Designing a nanobody against an Aha1-like domain

Our target is an Activator of Hsp90 ATPase homologue 1/2-like C-terminal domain-containing protein from a Candidatus Lokiarchaeota archaeon.

Here is its sequence: MPKIAGNIKIETNPEKIYNILTDGEQTVKWNPIVNEITVLEEHKYLLKSTIGDMTINKIESVKDVYIKWRMEQSDLHSMGYILEEKLPISKVELWVEFEDKKFKKQFKEAANLTLEGLKKYIDYIEAGGNILEYKKQ

And here is the starting nanobody: QVQLVESGGGLVQAGDSLRLSCAASGRTSDVESIGWFRQAPGKERERVASIKKSDGSTDYADSVKGRFTISRDNAKRTLYLQMNTLKPEDTAVYYCAAFSKYGRFYWGQGTQVTVSS

Structure prediction before any mutation:
Amino acid sequence: MPKIAGNIKIETNPEKIYNILTDGEQTVKWNPIVNEITVLEEHKYLLKSTIGDMTINKIESVKDVYIKWRMEQSDLHSMGYILEEKLPISKVELWVEFEDKKFKKQFKEAANLTLEGLKKYIDYIEAGGNILEYKKQ
Amino acid sequence: QVQLVESGGGLVQAGDSLRLSCAASGRTSDVESIGWFRQAPGKERERVASIKKSDGSTDYADSVKGRFTISRDNAKRTLYLQMNTLKPEDTAVYYCAAFSKYGRFYWGQGTQVTVSS
């Protein structure tokens, strides 16, 4: 199964990043790939995104370290975030596993946009921004 | 595929020490780090301590720093967690886990540690 990964450095602690990432409903606020989100069950969501509609389900997590999502009705199979504290920053890796390798470039670009969107959102919050007023780019 | 089996859990008193062991078998060439994790009733699973394969560097949760020591015997393919000065809040199921590329965690079955006051 084809795989890609990207990473980014964010000037905050892993706990703040983890709390944002594990809140699937919040994703639409910061992730430029996600257009709409619907809560289906606890930790299960329907996403409308620039790379297709899909159901996502949090299947594994370790507090402040790791989150894994399983995707259905998509060429995306699974994805996850790995958080590493490197004071004063955290390193965030996003990996993606998918079916057809022809989508490798598209999904790598989407992963990079996702990581950049996450960083922009968190930087805004760390600068004292009001989450209710945030507009993602 | 790596397989992990924990042992050494039990019921102890506050202030006691306990040593956990984790035997690793199978293919370990993909493993980037190995560590101890725990889950208390009603709480999320959390990292306790880990060792990176690449440089042997260790990482500890703040709650266990100075009390717990992770170590590895490569010849025996065994990971240890020395737990000193145990507290009731250390009560949990302790898991050995290996982390591989692309966020793959391989988990042991867990061993219960119960610390009574």

The site is mostly a surface of strands, with a loop and one helix residue alongside. The nanobody's CDR3 lies against the target's Lys3, Tyr66, Ile82 and Trp95, its CDR2 reaches Glu84, and its framework meets Tyr18, Glu60, Val62, Lys63 and Val65. We number both chains sequentially, without an antibody numbering scheme.

Every structure and binding outcome here is computed, and none has been measured. Each design is built on the best one so far, which we call the incumbent.

Design 1. The predicted effect of R104D on binding, judged against the starting nanobody, is a large improvement. Arg104, in CDR3, forms a salt bridge with the target's Glu97 but also sits near its positively charged Lys3. The aspartate only grazes the target's Lys3, Lys68 and Trp95, so the likely benefit is a more suitable charge beside two lysines. The binder's Tyr102 trades packing on Lys3 for a backbone hydrogen bond, and its Gly103 gains one to Trp95. We carry R104D forward.

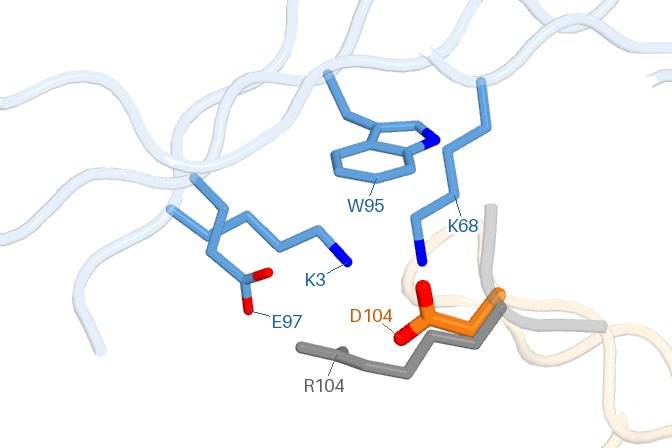
R104D, with the old side chain in gray, the new one in orange and the target's Lys3, Lys68, Trp95 and Glu97 in blue. Dashes in these pictures mark polar contacts in a single prediction; the description keeps to bonds found in a majority of the models.

Design 2. The F99V and G103I mutant is expected to bind less avidly than the incumbent. In CDR3, Phe99 rests on the target's Ile82, whereas the smaller valine finds no lasting contact. Ile103 adds packing against the target's Ile82, Glu93 and Trp95, but lacks glycine's backbone hydrogen bond to Tyr66. Either change could be responsible, and we keep neither.

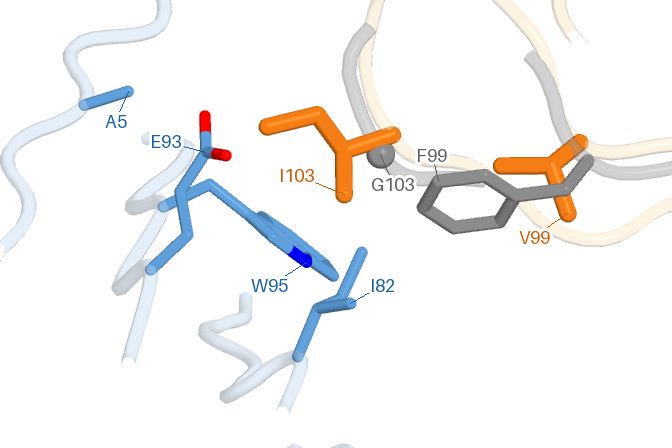
F99V and G103I beside the target's Ala5, Ile82, Glu93 and Trp95.

Design 3. The sequence containing F99Y and D104W is predicted to bind much more loosely. Tyr99 meets the target's Ile82 as phenylalanine does. Trp104, for all its bulk, only brushes the target's Lys3 and Glu97, and the binder's Gly103 loses its bond to Trp95. Removing the negative charge is a plausible cause, though this pair cannot establish it. The incumbent stays.

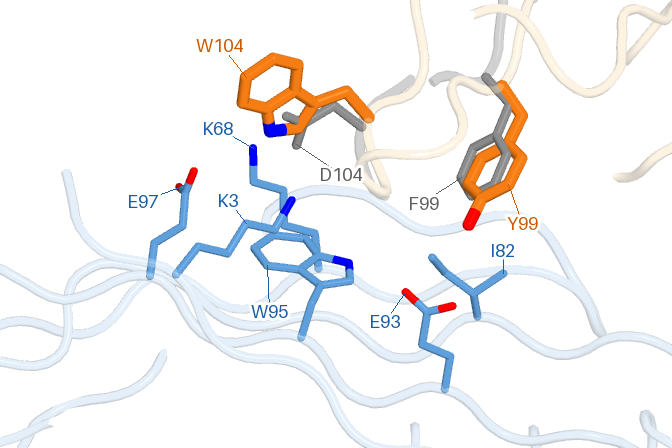
F99Y and D104W with target residues including Lys3, Lys68, Ile82 and Glu97.

Design 4. For S33T, the predicted outcome is a loss of affinity. Neither serine nor threonine at this CDR1 position holds a contact with the target. Elsewhere, the binder's Arg47 settles against Val65, its Lys52 approaches the like-charged Lys86, and its Gly103 loses the bond to Trp95. Any effect seems indirect, and we keep the serine.

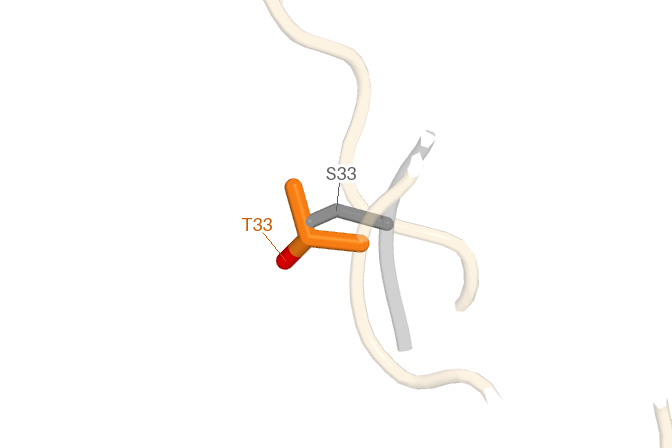
S33T, with no target residue near enough to be drawn.

Design 5. Next to the incumbent, the F105L variant is predicted to bind far worse. Both side chains at this CDR3 position lie against the target's Tyr66, though leucine may cover that ring less well than phenylalanine. The binder's Gly103 again loses its bond to Trp95, and its Lys52 nears Lys86. These contacts do not fully explain so large a drop. Phe105 remains.

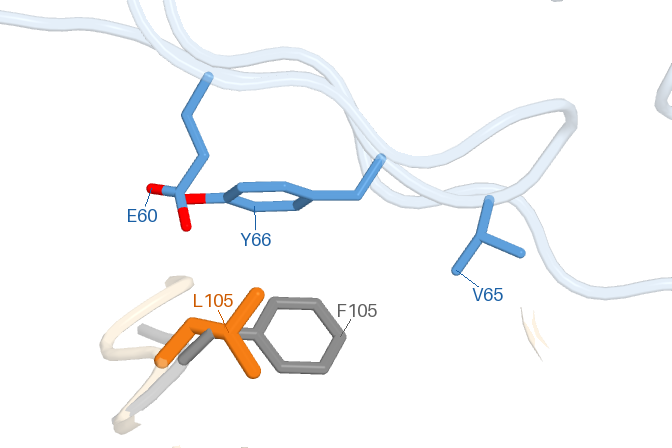
F105L beside the target's Glu60, Val65 and Tyr66.

Design 6. The computed effect of F99L with G103Y is an improvement in binding. Leu99 preserves the contact with the target's Ile82. Where glycine offers only backbone bonds, Tyr103 spreads across the target's Ala5, Ile82, Glu93 and Trp95 and hydrogen-bonds to Glu93. It keeps the backbone bond to Tyr66, though not the one to Trp95. A broad ring with a polar tip plausibly suits this greasy patch with an acidic edge, but neither change is tested alone. We carry both forward.

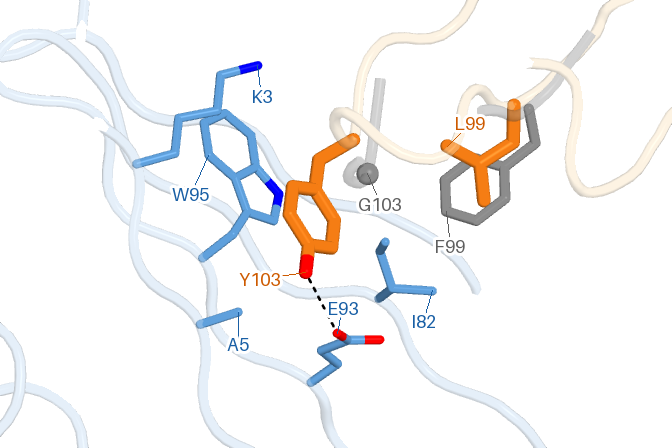
F99L and G103Y with the target's Lys3, Ala5, Ile82, Glu93 and Trp95.

Design 7. The L99P and Y102F mutant should, by prediction, bind far less avidly. Proline gives up leucine's contact with the target's Ile82. Phe102 lies against the target's Lys3, Trp95, Val96 and Glu97 but lacks tyrosine's backbone bond to Lys3. The binder's Lys52 also loses its salt bridge to Glu84, and its Tyr103 the bond to Tyr66. Proline may be distorting CDR3, although the two effects cannot be separated. We keep neither.

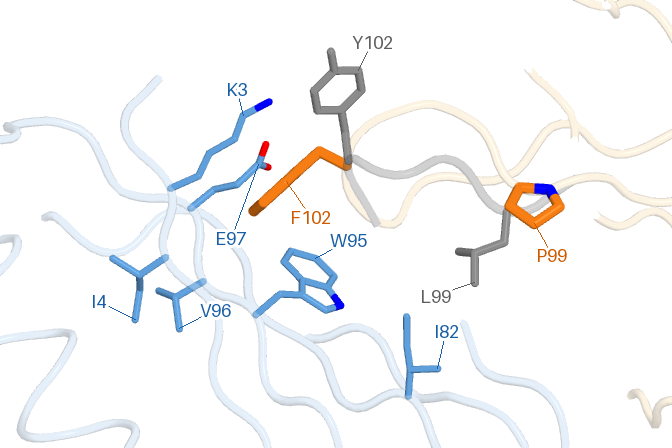
L99P and Y102F with target residues including Lys3, Ile82, Trp95 and Glu97.

Design 8. The sequence containing D104P binds much more loosely in the model. In the incumbent, Asp104 now forms salt bridges with the target's Lys3 and Lys68. Proline makes neither and rests on Tyr66 instead. The whole nanobody shifts, breaking the link from its Lys52 to Glu84 and the backbone bond from its Tyr102 to Lys3. Lost charge and a constrained backbone probably both contribute. The aspartate stays.

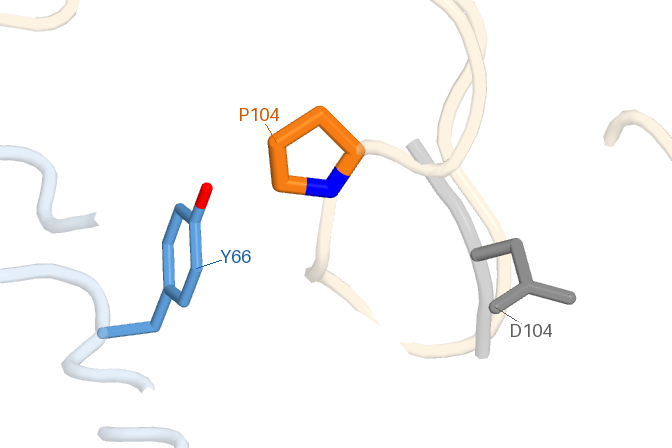
D104P beside the target's Tyr66, with the old binder laid onto the new pose.

Design 9. For Y102H with Y103W, we predict essentially no change in affinity. His102 keeps the backbone bond to the target's Lys3. Trp103 covers the same patch as tyrosine, still hydrogen-bonds to the target's Glu93 and also reaches Lys3. However, it lacks the backbone bond to Tyr66, and the binder's Asp104 lets go of Lys68. Gains and losses may cancel, and the incumbent stands.

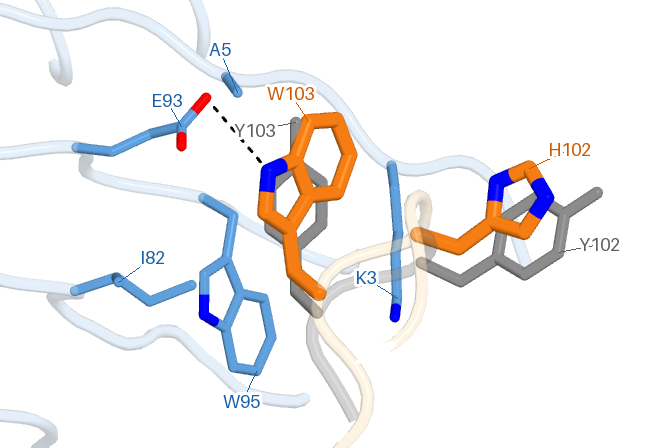
Y102H and Y103W with the target's Lys3, Ala5, Ile82, Glu93 and Trp95.

Design 10. Next to the incumbent, the E32R and Y102G variant is expected to bind better. In CDR1, Glu32 has no stable contact, while arginine forms a salt bridge with the target's Glu93. Gly102 retains the backbone bond to the target's Lys3, which evidently needs no side chain. The binder's Asp104 loses Lys3 but keeps Lys68. The new charge pair is an attractive explanation, though glycine's flexibility could also help. Both changes go forward.

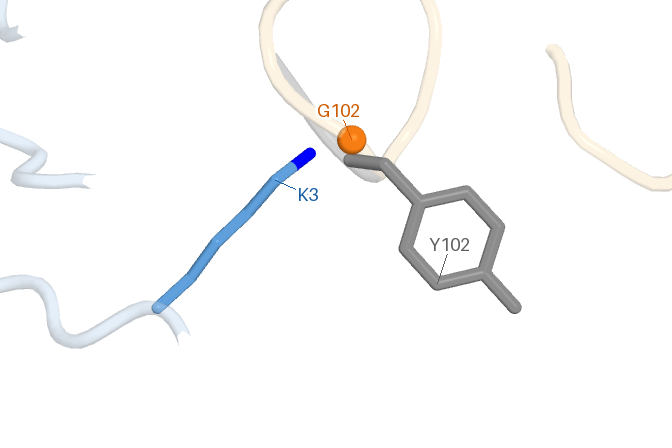
Y102G beside the target's Lys3.

Design 11. The modelled effect of Y103V with D104S is a large reduction in binding. Valine still meets the target's Ile82 and Trp95, but gives up tyrosine's packing on Ala5 and Glu93 and both its hydrogen bonds. Serine only skims the target's Lys3 and Tyr66 and cannot replace the salt bridge to Lys68. Both losses probably count, and we discard the pair.

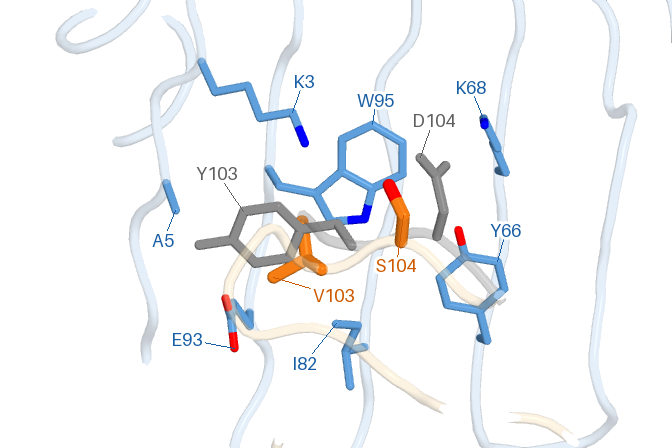
Y103V and D104S with target residues including Ala5, Lys68, Ile82, Glu93 and Trp95.

Design 12. The K52R mutant is expected to bind about as avidly as the incumbent. In CDR2, either side chain forms a salt bridge with the target's Glu84. Arginine also avoids lysine's close approach to the target's Lys86, with no evident benefit. Either positive residue seems to serve, and we keep lysine.

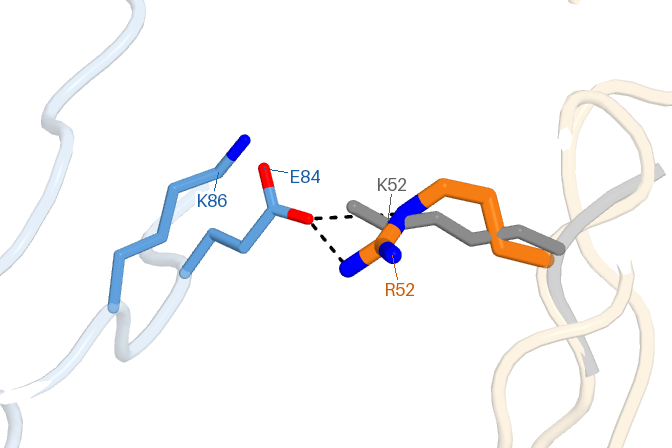
K52R beside the target's Glu84 and Lys86.

Design 13. The sequence containing F105E is predicted to bind with much the same tightness. Like phenylalanine, glutamate lies against the target's Tyr66. It adds a hydrogen bond there and a salt bridge to Lys68, but sits near the like-charged Glu60. Within the binder, Asp104 switches from the target's Lys68 to Lys3, Arg45 pairs with Glu60, and Tyr103 and Trp107 each lose a hydrogen bond. New polar contacts may make up for the missing ring, something leucine cannot offer. We retain Phe105.

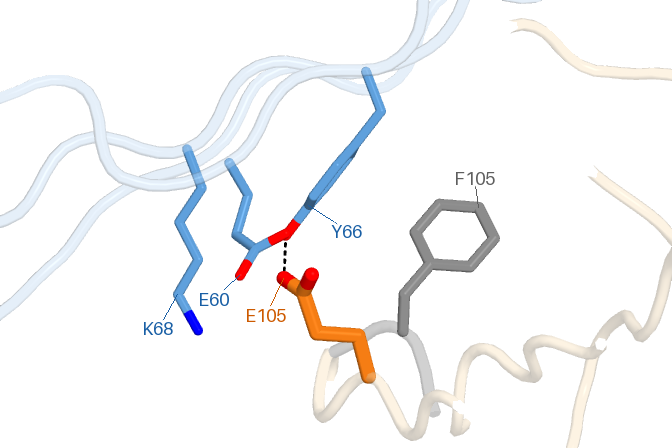
F105E beside the target's Glu60, Tyr66 and Lys68.

Design 14. For K52F with F105N, the prediction is a loss of affinity. Phe52 gives up the salt bridge to the target's Glu84 and gains no steady partner. Asn105 hydrogen-bonds to the target's Glu60 but leaves Tyr66. The binder's Arg32 also parts from Glu93, and its Leu99 from Ile82. With so much disturbed, we cannot blame one change, and we keep neither.

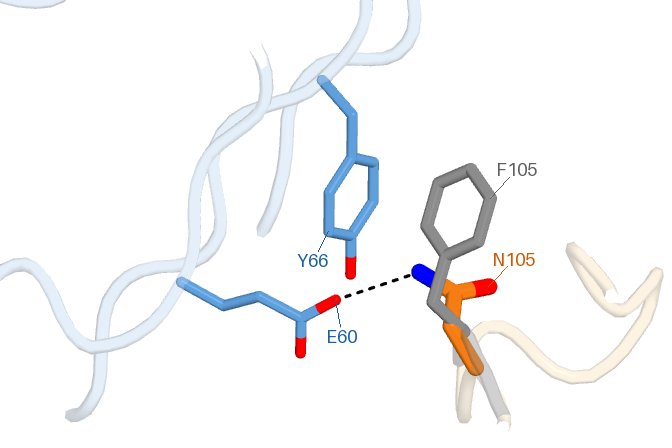
F105N beside the target's Glu60 and Tyr66.

Design 15. Next to the incumbent, the D104I variant binds worse in the computation. Aspartate's salt bridge to the target's Lys68 disappears, and isoleucine makes only glancing contact with Lys3. Since no other contacts change, this is good reason to infer that the negative charge matters. Asp104 stays.

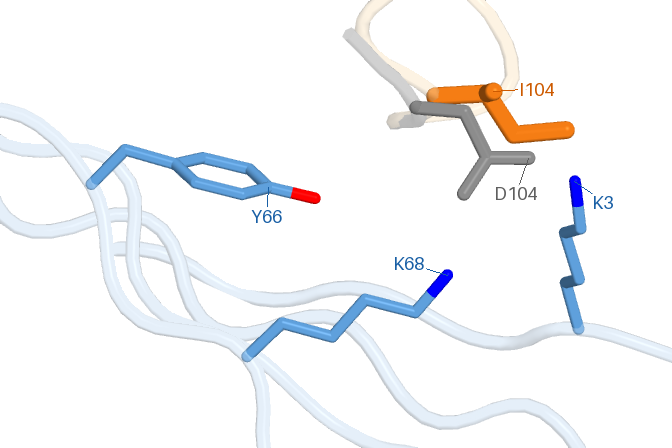
D104I beside the target's Lys3, Tyr66 and Lys68.

Design 16. The predicted effect of D104E with F105Y on binding is roughly neutral. The longer Glu104 pairs with the target's Lys3 as well as Lys68 and rests on Trp95, but approaches the like-charged Glu97. Tyr105 keeps Tyr66 and adds Val65. Meanwhile the binder's Tyr103 loses its contacts with Glu93 and gains a backbone bond to Trp95. Preserving an acid and a ring seems enough to hold level, and the incumbent stays.

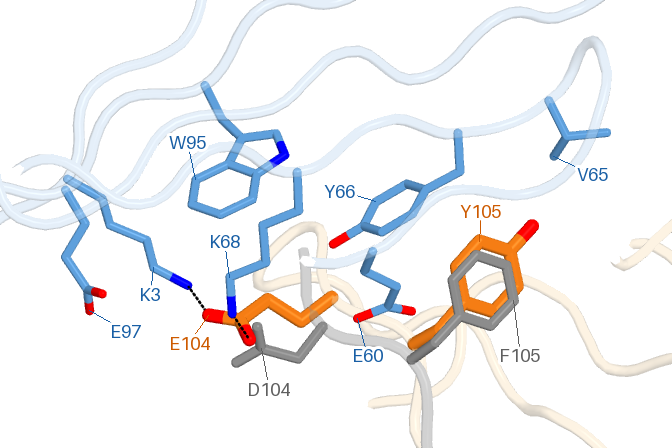
D104E and F105Y with target residues including Lys3, Val65, Tyr66, Lys68 and Glu97.

The best overall is design 10, which carries E32R, F99L, Y102G, G103Y and R104D. It is predicted to bind far better than the starting nanobody, with a confidently modelled interface.

Its sequence is: QVQLVESGGGLVQAGDSLRLSCAASGRTSDVRSIGWFRQAPGKERERVASIKKSDGSTDYADSVKGRFTISRDNAKRTLYLQMNTLKPEDTAVYYCAALSKGYDFYWGQGTQVTVSS

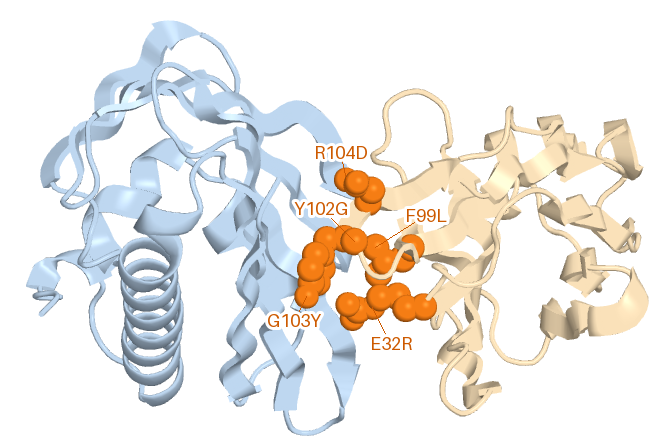
The final complex, with the target in pale blue, the binder in pale orange and the side chains that differ from the start as orange spheres.

So what does this target want from a binder? The predictions favor an acidic residue at binder position 104, facing the target's Lys68 and Lys3. At 103 they favor a large aromatic side chain that covers the target's Ala5, Ile82 and Trp95 and hydrogen-bonds to Glu93. Leucine at 99 suits the target's Ile82, while 102 can make its backbone bond even as glycine. The evidence for these three positions comes from paired changes.

The predictions also favor positive residues at binder positions 32 and 52, opposite the target's Glu93 and Glu84, although Arg32 is never tested alone. Position 105 needs to engage the target's Tyr66, with a ring or with glutamate and its polar contacts. The binder's framework residues Phe37, Glu44, Arg45, Arg47 and Trp107 complete the interface around the target's Tyr18 and the stretch from Glu60 to Val65, and they are never varied.

The predictions argue against a positive or uncharged residue at binder position 104, leucine at 105 and threonine at 33. More tentatively, they argue against valine or proline at 99 and a branched aliphatic side chain at 103.